# Substitutions in a minibinder against Dyella ThiS

The target is the thiamine biosynthesis protein ThiS from Dyella.

Target sequence: MGGRARRCRCIARRRAGRCLRQRPSGRVPALRECPMKVRINLFGALRDADASGYIELEVPEPCTIGELRELLRDHLRTYAPHISVGLVQRSAFASNDEILHNHRLLPEHGQIAILPPVSGG

Starting minibinder: QSGLEDLLEWLARNFPSPRAAMRALKRMMGEFDEFIRKYGGRPRRMFRRLKRLLRRAYDELERMVRQ

Modelled complex:
């Protein structure tokens, strides 16, 4: 059956990028089709992170809220370093009428809000 | 329901008092009005539902404080 090694052409090409990292896993997460876009709408103290009132990120599909939180923290370290990492950690992600806990997947429509625990006003 | 309970739990964990949480909720609800005017369709519905959730939490906290 030509499917084995051939599909895996794999052996060579798809793995090549992966091989350099250490151990080719059967799947290469970074090789998903297109990352999805998510718009994170900013509230409270987080509005200071971006004058537009939102941050758009390209994230893997699927992506959990916990993974999004880490990507947002990485983004803010580069583009809004005045925003405390602890603030993002304590913030709640929400969509519609629910709070999205870290294990949940991003909404398919790609729109969410982040609500910080602002002290004082 | 479960959204309200989750929100109230988050508020209790992250704010020093019900009154502090209420002030933050009021401020955030005002910010939501800006987004509701800016967006249409599905995003607008999402923000309206979120604002309604925040108002429910505000009302619950207000009831608790007035006891």
């Amino acid at each position: 059956m030509g499917g084995r090694a051939r599909r895996c052409r794999c052996i060579a090409r798809r793995r090549a990028g992966r091989c350099l990292r250490q151990r080719p896993s059967g799947r290469v997460p970074a090789l998903r089709e297109c990352p999805m876009k998510v718009r994170i709408n900013l509230f409270g103290a987080l509005r200071d992170a971006d004058a537009s009132g939102y941050i758009e990120l390209e994230v893997p599909e699927p992506c959990t809220i916990g993974e999004l939180r880490e990507l947002l923290r990485d983004h803010l370290r580069t583009y809004a370093p005045h925003i405390s990492v602890g603030l993002v950690q304590r913030s709640a992600f929400a969509s519609n009428d629910e709070i999205l806990h870290n294990h949940r997947l991003l909404p398919e429509h790609g729109q969410i809000a982040i609500l910080p625990p602002v002290s004082g006003g | 329901q479960s959204g309200l309970e989750d929100l109230l739990e988050w508020l209790a964990r992250n704010f020093p008092s019900p009154r502090a949480a209420m002030r933050a909720l009021k401020r955030m609800m005002g910010e939501f009005d800006e987004f509701i005017r800016k967006y249409g369709g599905r995003p607008r519905r999402m923000f309206r539902r979120l604002k309604r959730l925040l108002r429910r939490a505000y009302d619950e906290l207000e009831r608790m404080v007035r006891q």

All structures and outcomes described here come from computation, and none from experiment.

## N14Q, F15L and E31H

The predicted effect of N14Q, F15L and E31H on binding is strongly negative. In the starting design, binder Asn14 and Phe15 lie against target Pro117, while binder Glu31 touches target Phe43 and Arg47 and hydrogen-bonds to the Gly44 backbone. The mutant cannot be placed reliably on the target, so the damage cannot be traced to any one substitution.

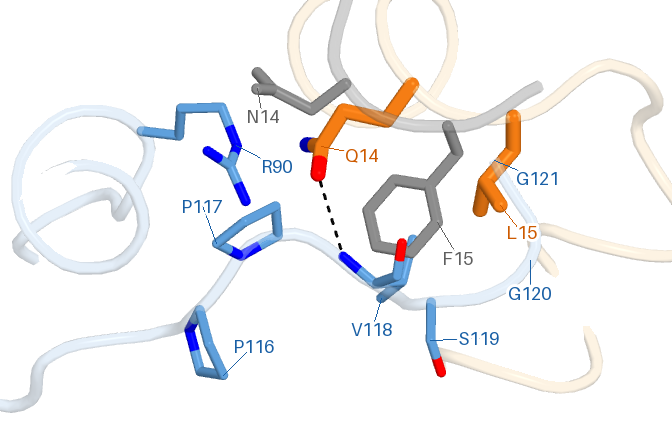
F15L and N14Q near target Arg90 and Pro116 to Gly121, with old side chains in gray, new ones in orange and target residues in blue. Throughout, dashed lines are the polar contacts of just the one model drawn; only those that persist from model to model count as bonds in the text.

## R19E

If R19E is made, predicted binding is comparable to that of the starting design. Neither arginine nor glutamate at this position in the binder's second helix holds a lasting contact with the target, which probably explains why the charge can be reversed.

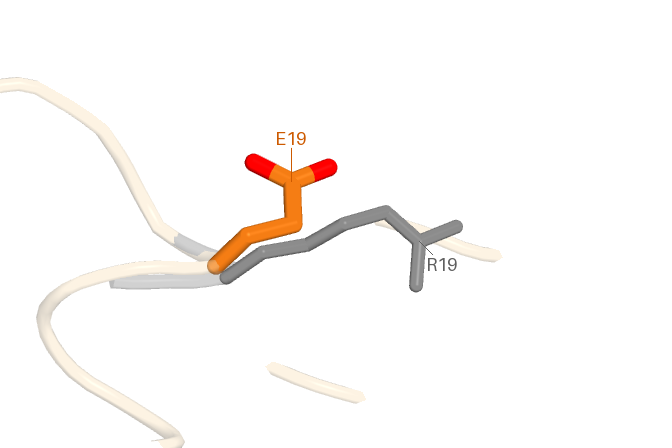
R19E, with no target residue near enough to be drawn.

## E31L, P43M and R49L

For the mutant with E31L, P43M and R49L, predicted binding weakens sharply. Hydrophobic side chains replace binder Glu31, which lies by target Arg47, Pro43, which rests on target Gln111, and Arg49, which forms a salt bridge with target Asp97. Lost polar pairing may contribute, but the new pose is too uncertain to tell.

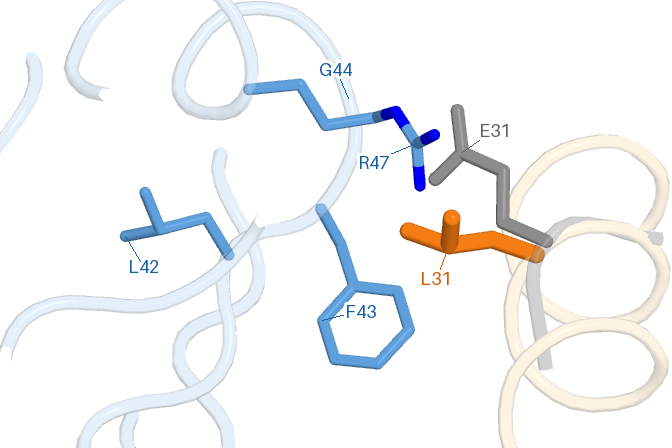
E31L, laid onto the earlier design's pose, beside target Leu42, Phe43, Gly44 and Arg47.

## A24Q, F32L and V65L

Taken together, A24Q, F32L and V65L give improved predicted binding, and this mutant becomes the running best. In the binder's second helix, Ala24 only grazes target Val118, whereas Gln24 hydrogen-bonds to the backbone of target Pro116 and lies against Ser119. A long side chain ending in an amide suits a loop with accessible backbone groups.

Binder Leu32 keeps the contact with target Phe43 but gives up Leu115, and position 65 stays off the interface. Gln24 is the likeliest source of the gain, although it is not tested alone.

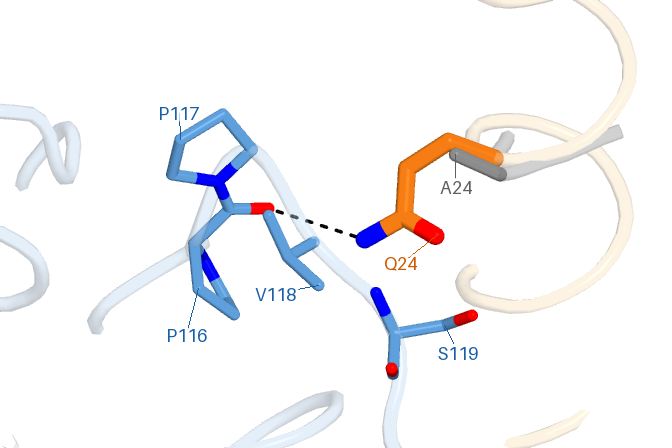
A24Q beside target Pro116, Pro117, Val118 and Ser119.

## D6N, W10F and P43T

The combination of D6N, W10F and P43T has a large negative effect on predicted binding. Binder Trp10 hydrogen-bonds to the backbone of target Arg90 and spreads across Ala92 and Leu115 to Pro117. Phenylalanine, smaller and lacking the indole NH, loses the bond along with Leu115 and Pro116.

Binder Asn6 drops aspartate's hydrogen bond to target His101, and Gln24 lets go of the target's Pro116 backbone. Closer contact between binder Thr43 and target Gln111 apparently cannot compensate.

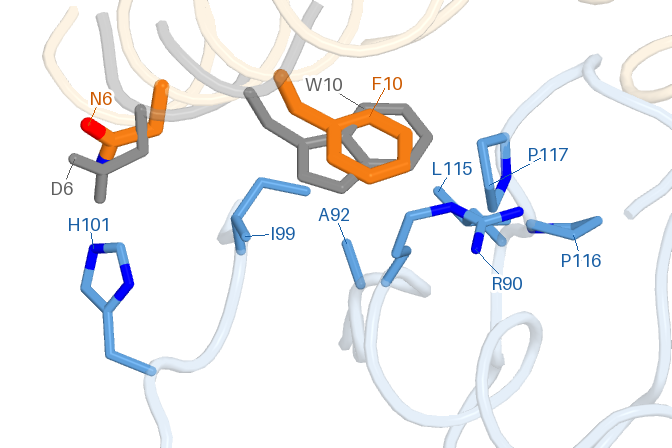
W10F and D6N with target Arg90, Ala92, Ile99, His101 and Leu115 to Pro117.

## R49E

With R49E, binding is expected to be comparable to that of the running best. Binder Arg49 pairs with target Asp97, whereas glutamate brings a like charge near it but gains a hydrogen bond to target Asn96. Either the new bond offsets the loss or the salt bridge contributes little. The substitution is not kept.

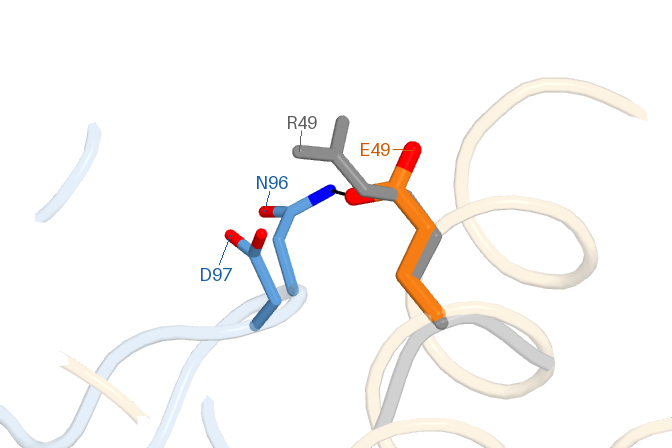
R49E beside target Asn96 and Asp97.

## E31A, R49K and L54Q

For the mutant with E31A, R49K and L54Q, the computed strength of binding falls steeply. Binder Ala31 still touches target Phe43 but loses the hydrogen bond to Gly44 and the salt bridge that Glu31 makes with Arg47 in the running best. Binder Lys49 no longer pairs with target Asp97, and position 54 remains marginal. Since R49E gives up the Asp97 pairing without evident cost, Glu31 is the more plausible loss.

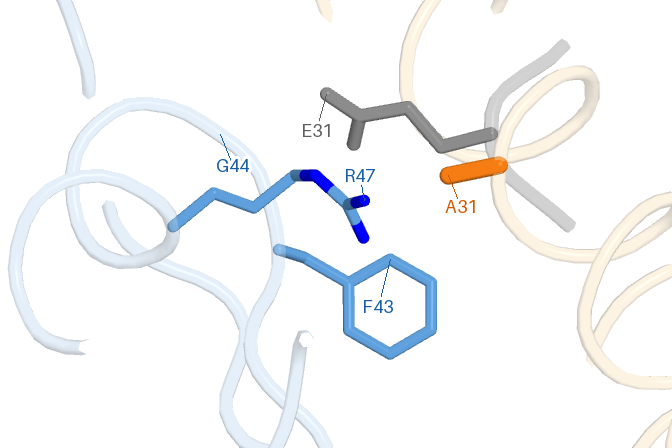
E31A with target Phe43, Gly44 and Arg47.

## L11A

The verdict on L11A is improved predicted binding, and it joins A24Q, F32L and V65L in the running best. Neither side chain at this position in the binder's first helix engages the target steadily, so the benefit appears indirect. Binder Gln24 gains contact with target Pro117 and a hydrogen bond to the Val118 backbone, while binder Arg27 reaches target Ser119. Removing bulk may let the helices settle closer to this loop.

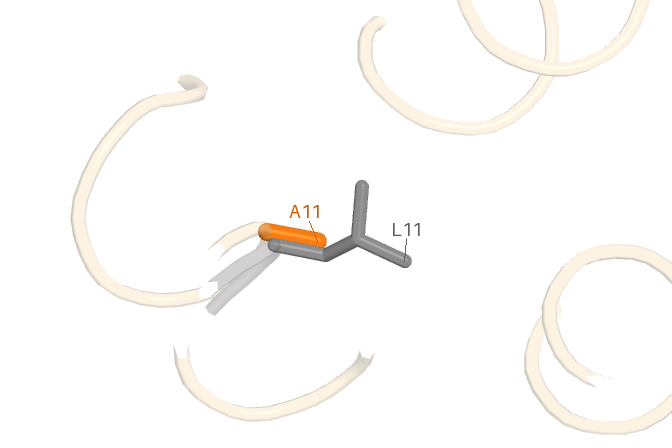
L11A, with no target residue within drawing range.

## F35M, R45K and L54Q

The predicted effect of F35M, R45K and L54Q is neutral, and none is carried forward. Binder Met35 covers target Asn41 and Phe43 as phenylalanine does, suggesting that a flexible hydrophobic chain can replace the ring. Binder positions 45 and 54 only brush target Asn96 and Leu115, respectively, before and after. The tolerance of L54Q here also strengthens the case against E31A.

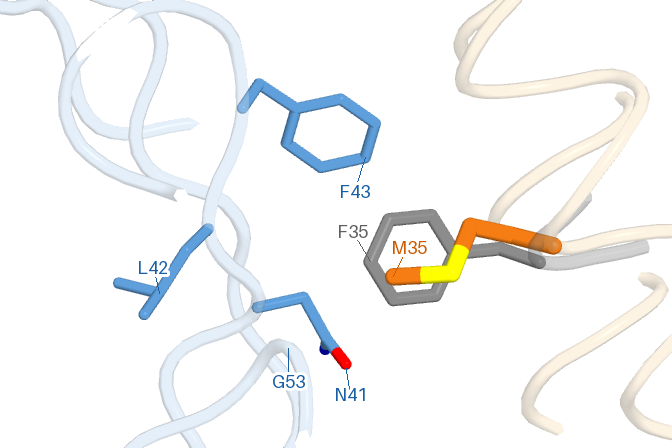
F35M with target Asn41, Leu42, Phe43 and Gly53.

## L7W

If L7W is made, binding is expected to be much poorer. Binder Leu7 sits on target Ile99, and tryptophan extends to Ala92 and Leu115 as well. However, binder Asp6 loses target His101, and Trp10 loses target Leu115. The large ring seems to gain its contacts by displacing those of its neighbours.

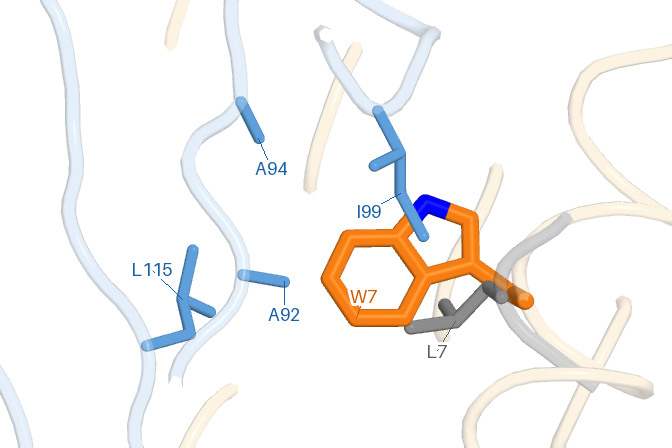
L7W among target Ala92, Ala94, Ile99 and Leu115.

## D6Y, L7F and R42N

For the mutant with D6Y, L7F and R42N, predicted binding declines greatly. Binder Tyr6 retains the hydrogen bond to target His101, and Phe7 still meets target Ile99. The visible loss is at binder position 42, where the shorter asparagine no longer reaches target His109. Aromatic crowding near Ile99 is also possible, but the contacts do not fully explain so large a drop.

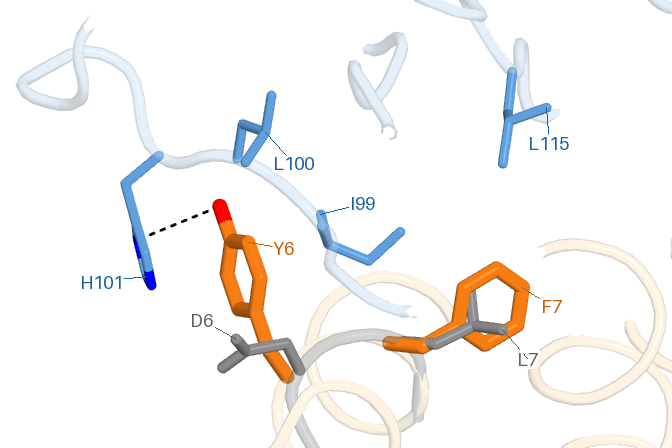
D6Y and L7F near target Ile99, Leu100, His101 and Leu115.

## W10M, P43Y and M46L

Together, W10M, P43Y and M46L yield far poorer predicted binding, with no dependable pose. Methionine cannot supply the hydrogen bond from binder Trp10 to target Arg90. The other substitutions reshape the binder's third helix where Pro43 and Met46 meet target Gln111, with Met46 also covering Ser95 and Asn96. Any of these changes could contribute.

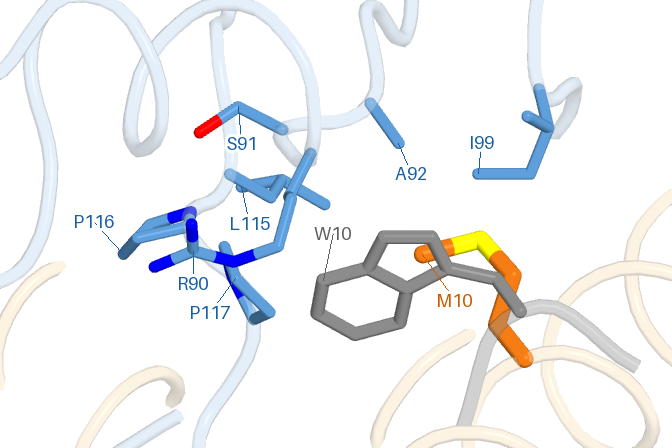
W10M with target Arg90 to Ala92, Ile99 and Leu115 to Pro117.

## F15I, K38D and L53Q

The effect of F15I, K38D and L53Q on modelled binding is heavily negative. In the running best, binder Phe15 rests on target Pro117, Lys38 skims target Ser52 and Tyr54, and Leu53 lies against target Asp97. Aromatic rings stack well on proline, so losing Phe15 may matter, but the mutant's placement is too doubtful to separate the causes.

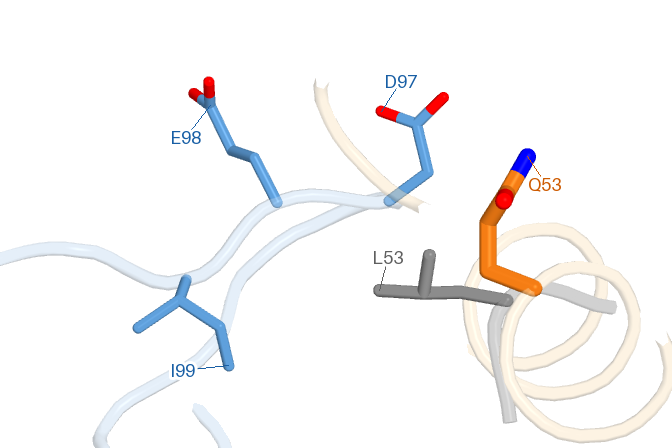
L53Q beside target Asp97, Glu98 and Ile99.

## G3P, Q24A and L54A

If G3P, Q24A and L54A are made, binding is predicted to be far weaker. Binder Ala24 cannot form glutamine's hydrogen bonds to the backbone of target Pro116, Val118 and Ser119, and binder Arg27 also leaves Ser119. Binder Pro3 picks up target Glu98, but nearby Asp6 loses its packing against target His101, and Ala54 falls out of reach of the target. Losing the glutamine probably accounts for part of the decline.

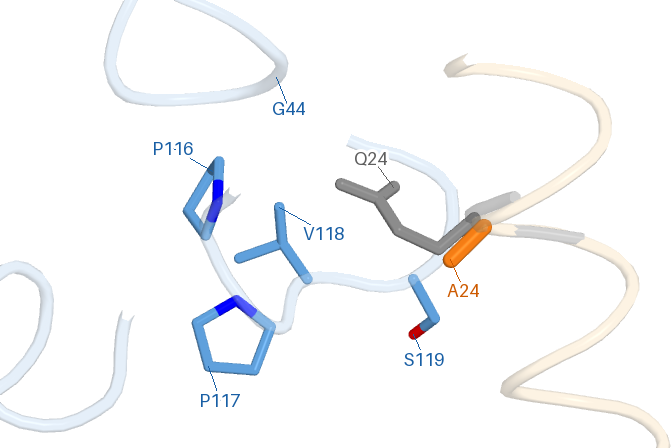
Q24A near target Gly44 and Pro116 to Ser119.

## Q24A, L32F and L65V

For the mutant with Q24A, L32F and L65V, predicted binding weakens. It amounts to the starting design with L11A alone. Binder Phe32 recovers target Leu115, and binder Leu50 regains its packing on target Asn96, but the hydrogen bonds from position 24 disappear, as does the contact between binder Arg27 and target Ser119. The reversed trio thus still helps alongside Ala11, most plausibly through Gln24.

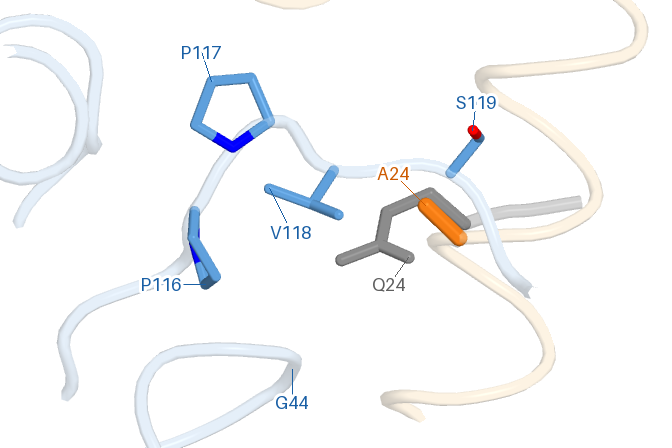
Q24A with target Gly44, Pro116, Pro117, Val118 and Ser119.

## E31R, R42V and F47W

The net result of E31R, R42V and F47W is much poorer predicted binding. Binder Arg31 finds hydrogen bonds to the backbone of target Leu42 and Gly53, but it replaces the salt bridge to target Arg47 with a like-charge encounter. Binder Val42 loses target His109, Trp47 adds target Ala113, and Gln24 loosens its hold on the target's Pro117 to Ser119. Repulsion is a reasonable suspect, though it is not isolated.

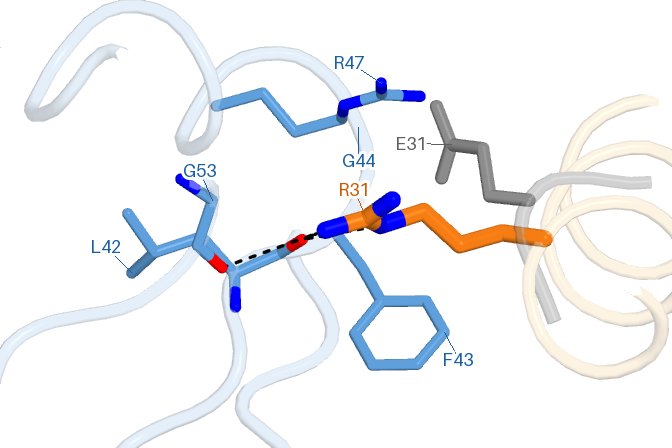
E31R among target Leu42, Phe43, Gly44, Arg47 and Gly53.

## The final design

The best design overall carries L11A, A24Q, F32L and V65L. It is predicted to bind far better than the starting design, and its interface is modelled with confidence.

Final sequence: QSGLEDLLEWAARNFPSPRAAMRQLKRMMGELDEFIRKYGGRPRRMFRRLKRLLRRAYDELERMLRQ

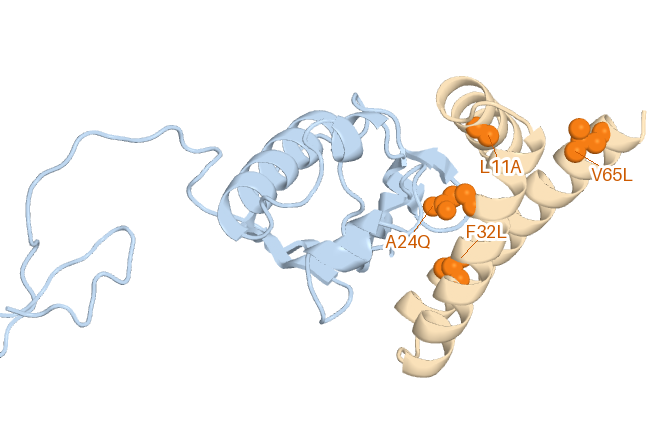
The final complex, with the target in pale blue, the binder in pale orange and side chains that differ from the start as orange spheres.

## What the target asks of a binder

The predictions favor a binder that engages the target's loop from Pro116 to Ser119, with Gln24 hydrogen-bonding to its backbone and Trp10 and Phe15 resting on Pro117. The tryptophan also supplies a donor for the backbone of target Arg90. A small residue at binder position 11 appears to help this arrangement.

Around target Phe43, they favor hydrophobic side chains at binder positions 28, 32 and 35, with either phenylalanine or methionine at 35. Beside these, binder Glu31 offers a carboxylate to target Arg47 and a hydrogen bond to Gly44. Binder Asp6 at target His101, Leu7 at target Ile99 and Arg42 at target His109 are also worth retaining, while positions 19 and 49 tolerate charge reversal.

The clearest thing to avoid is tryptophan at binder position 7. Replacing Trp10, Phe15, Gln24, Glu31 or Arg42 also accompanies poorer predicted binding every time, although always in combination with other substitutions.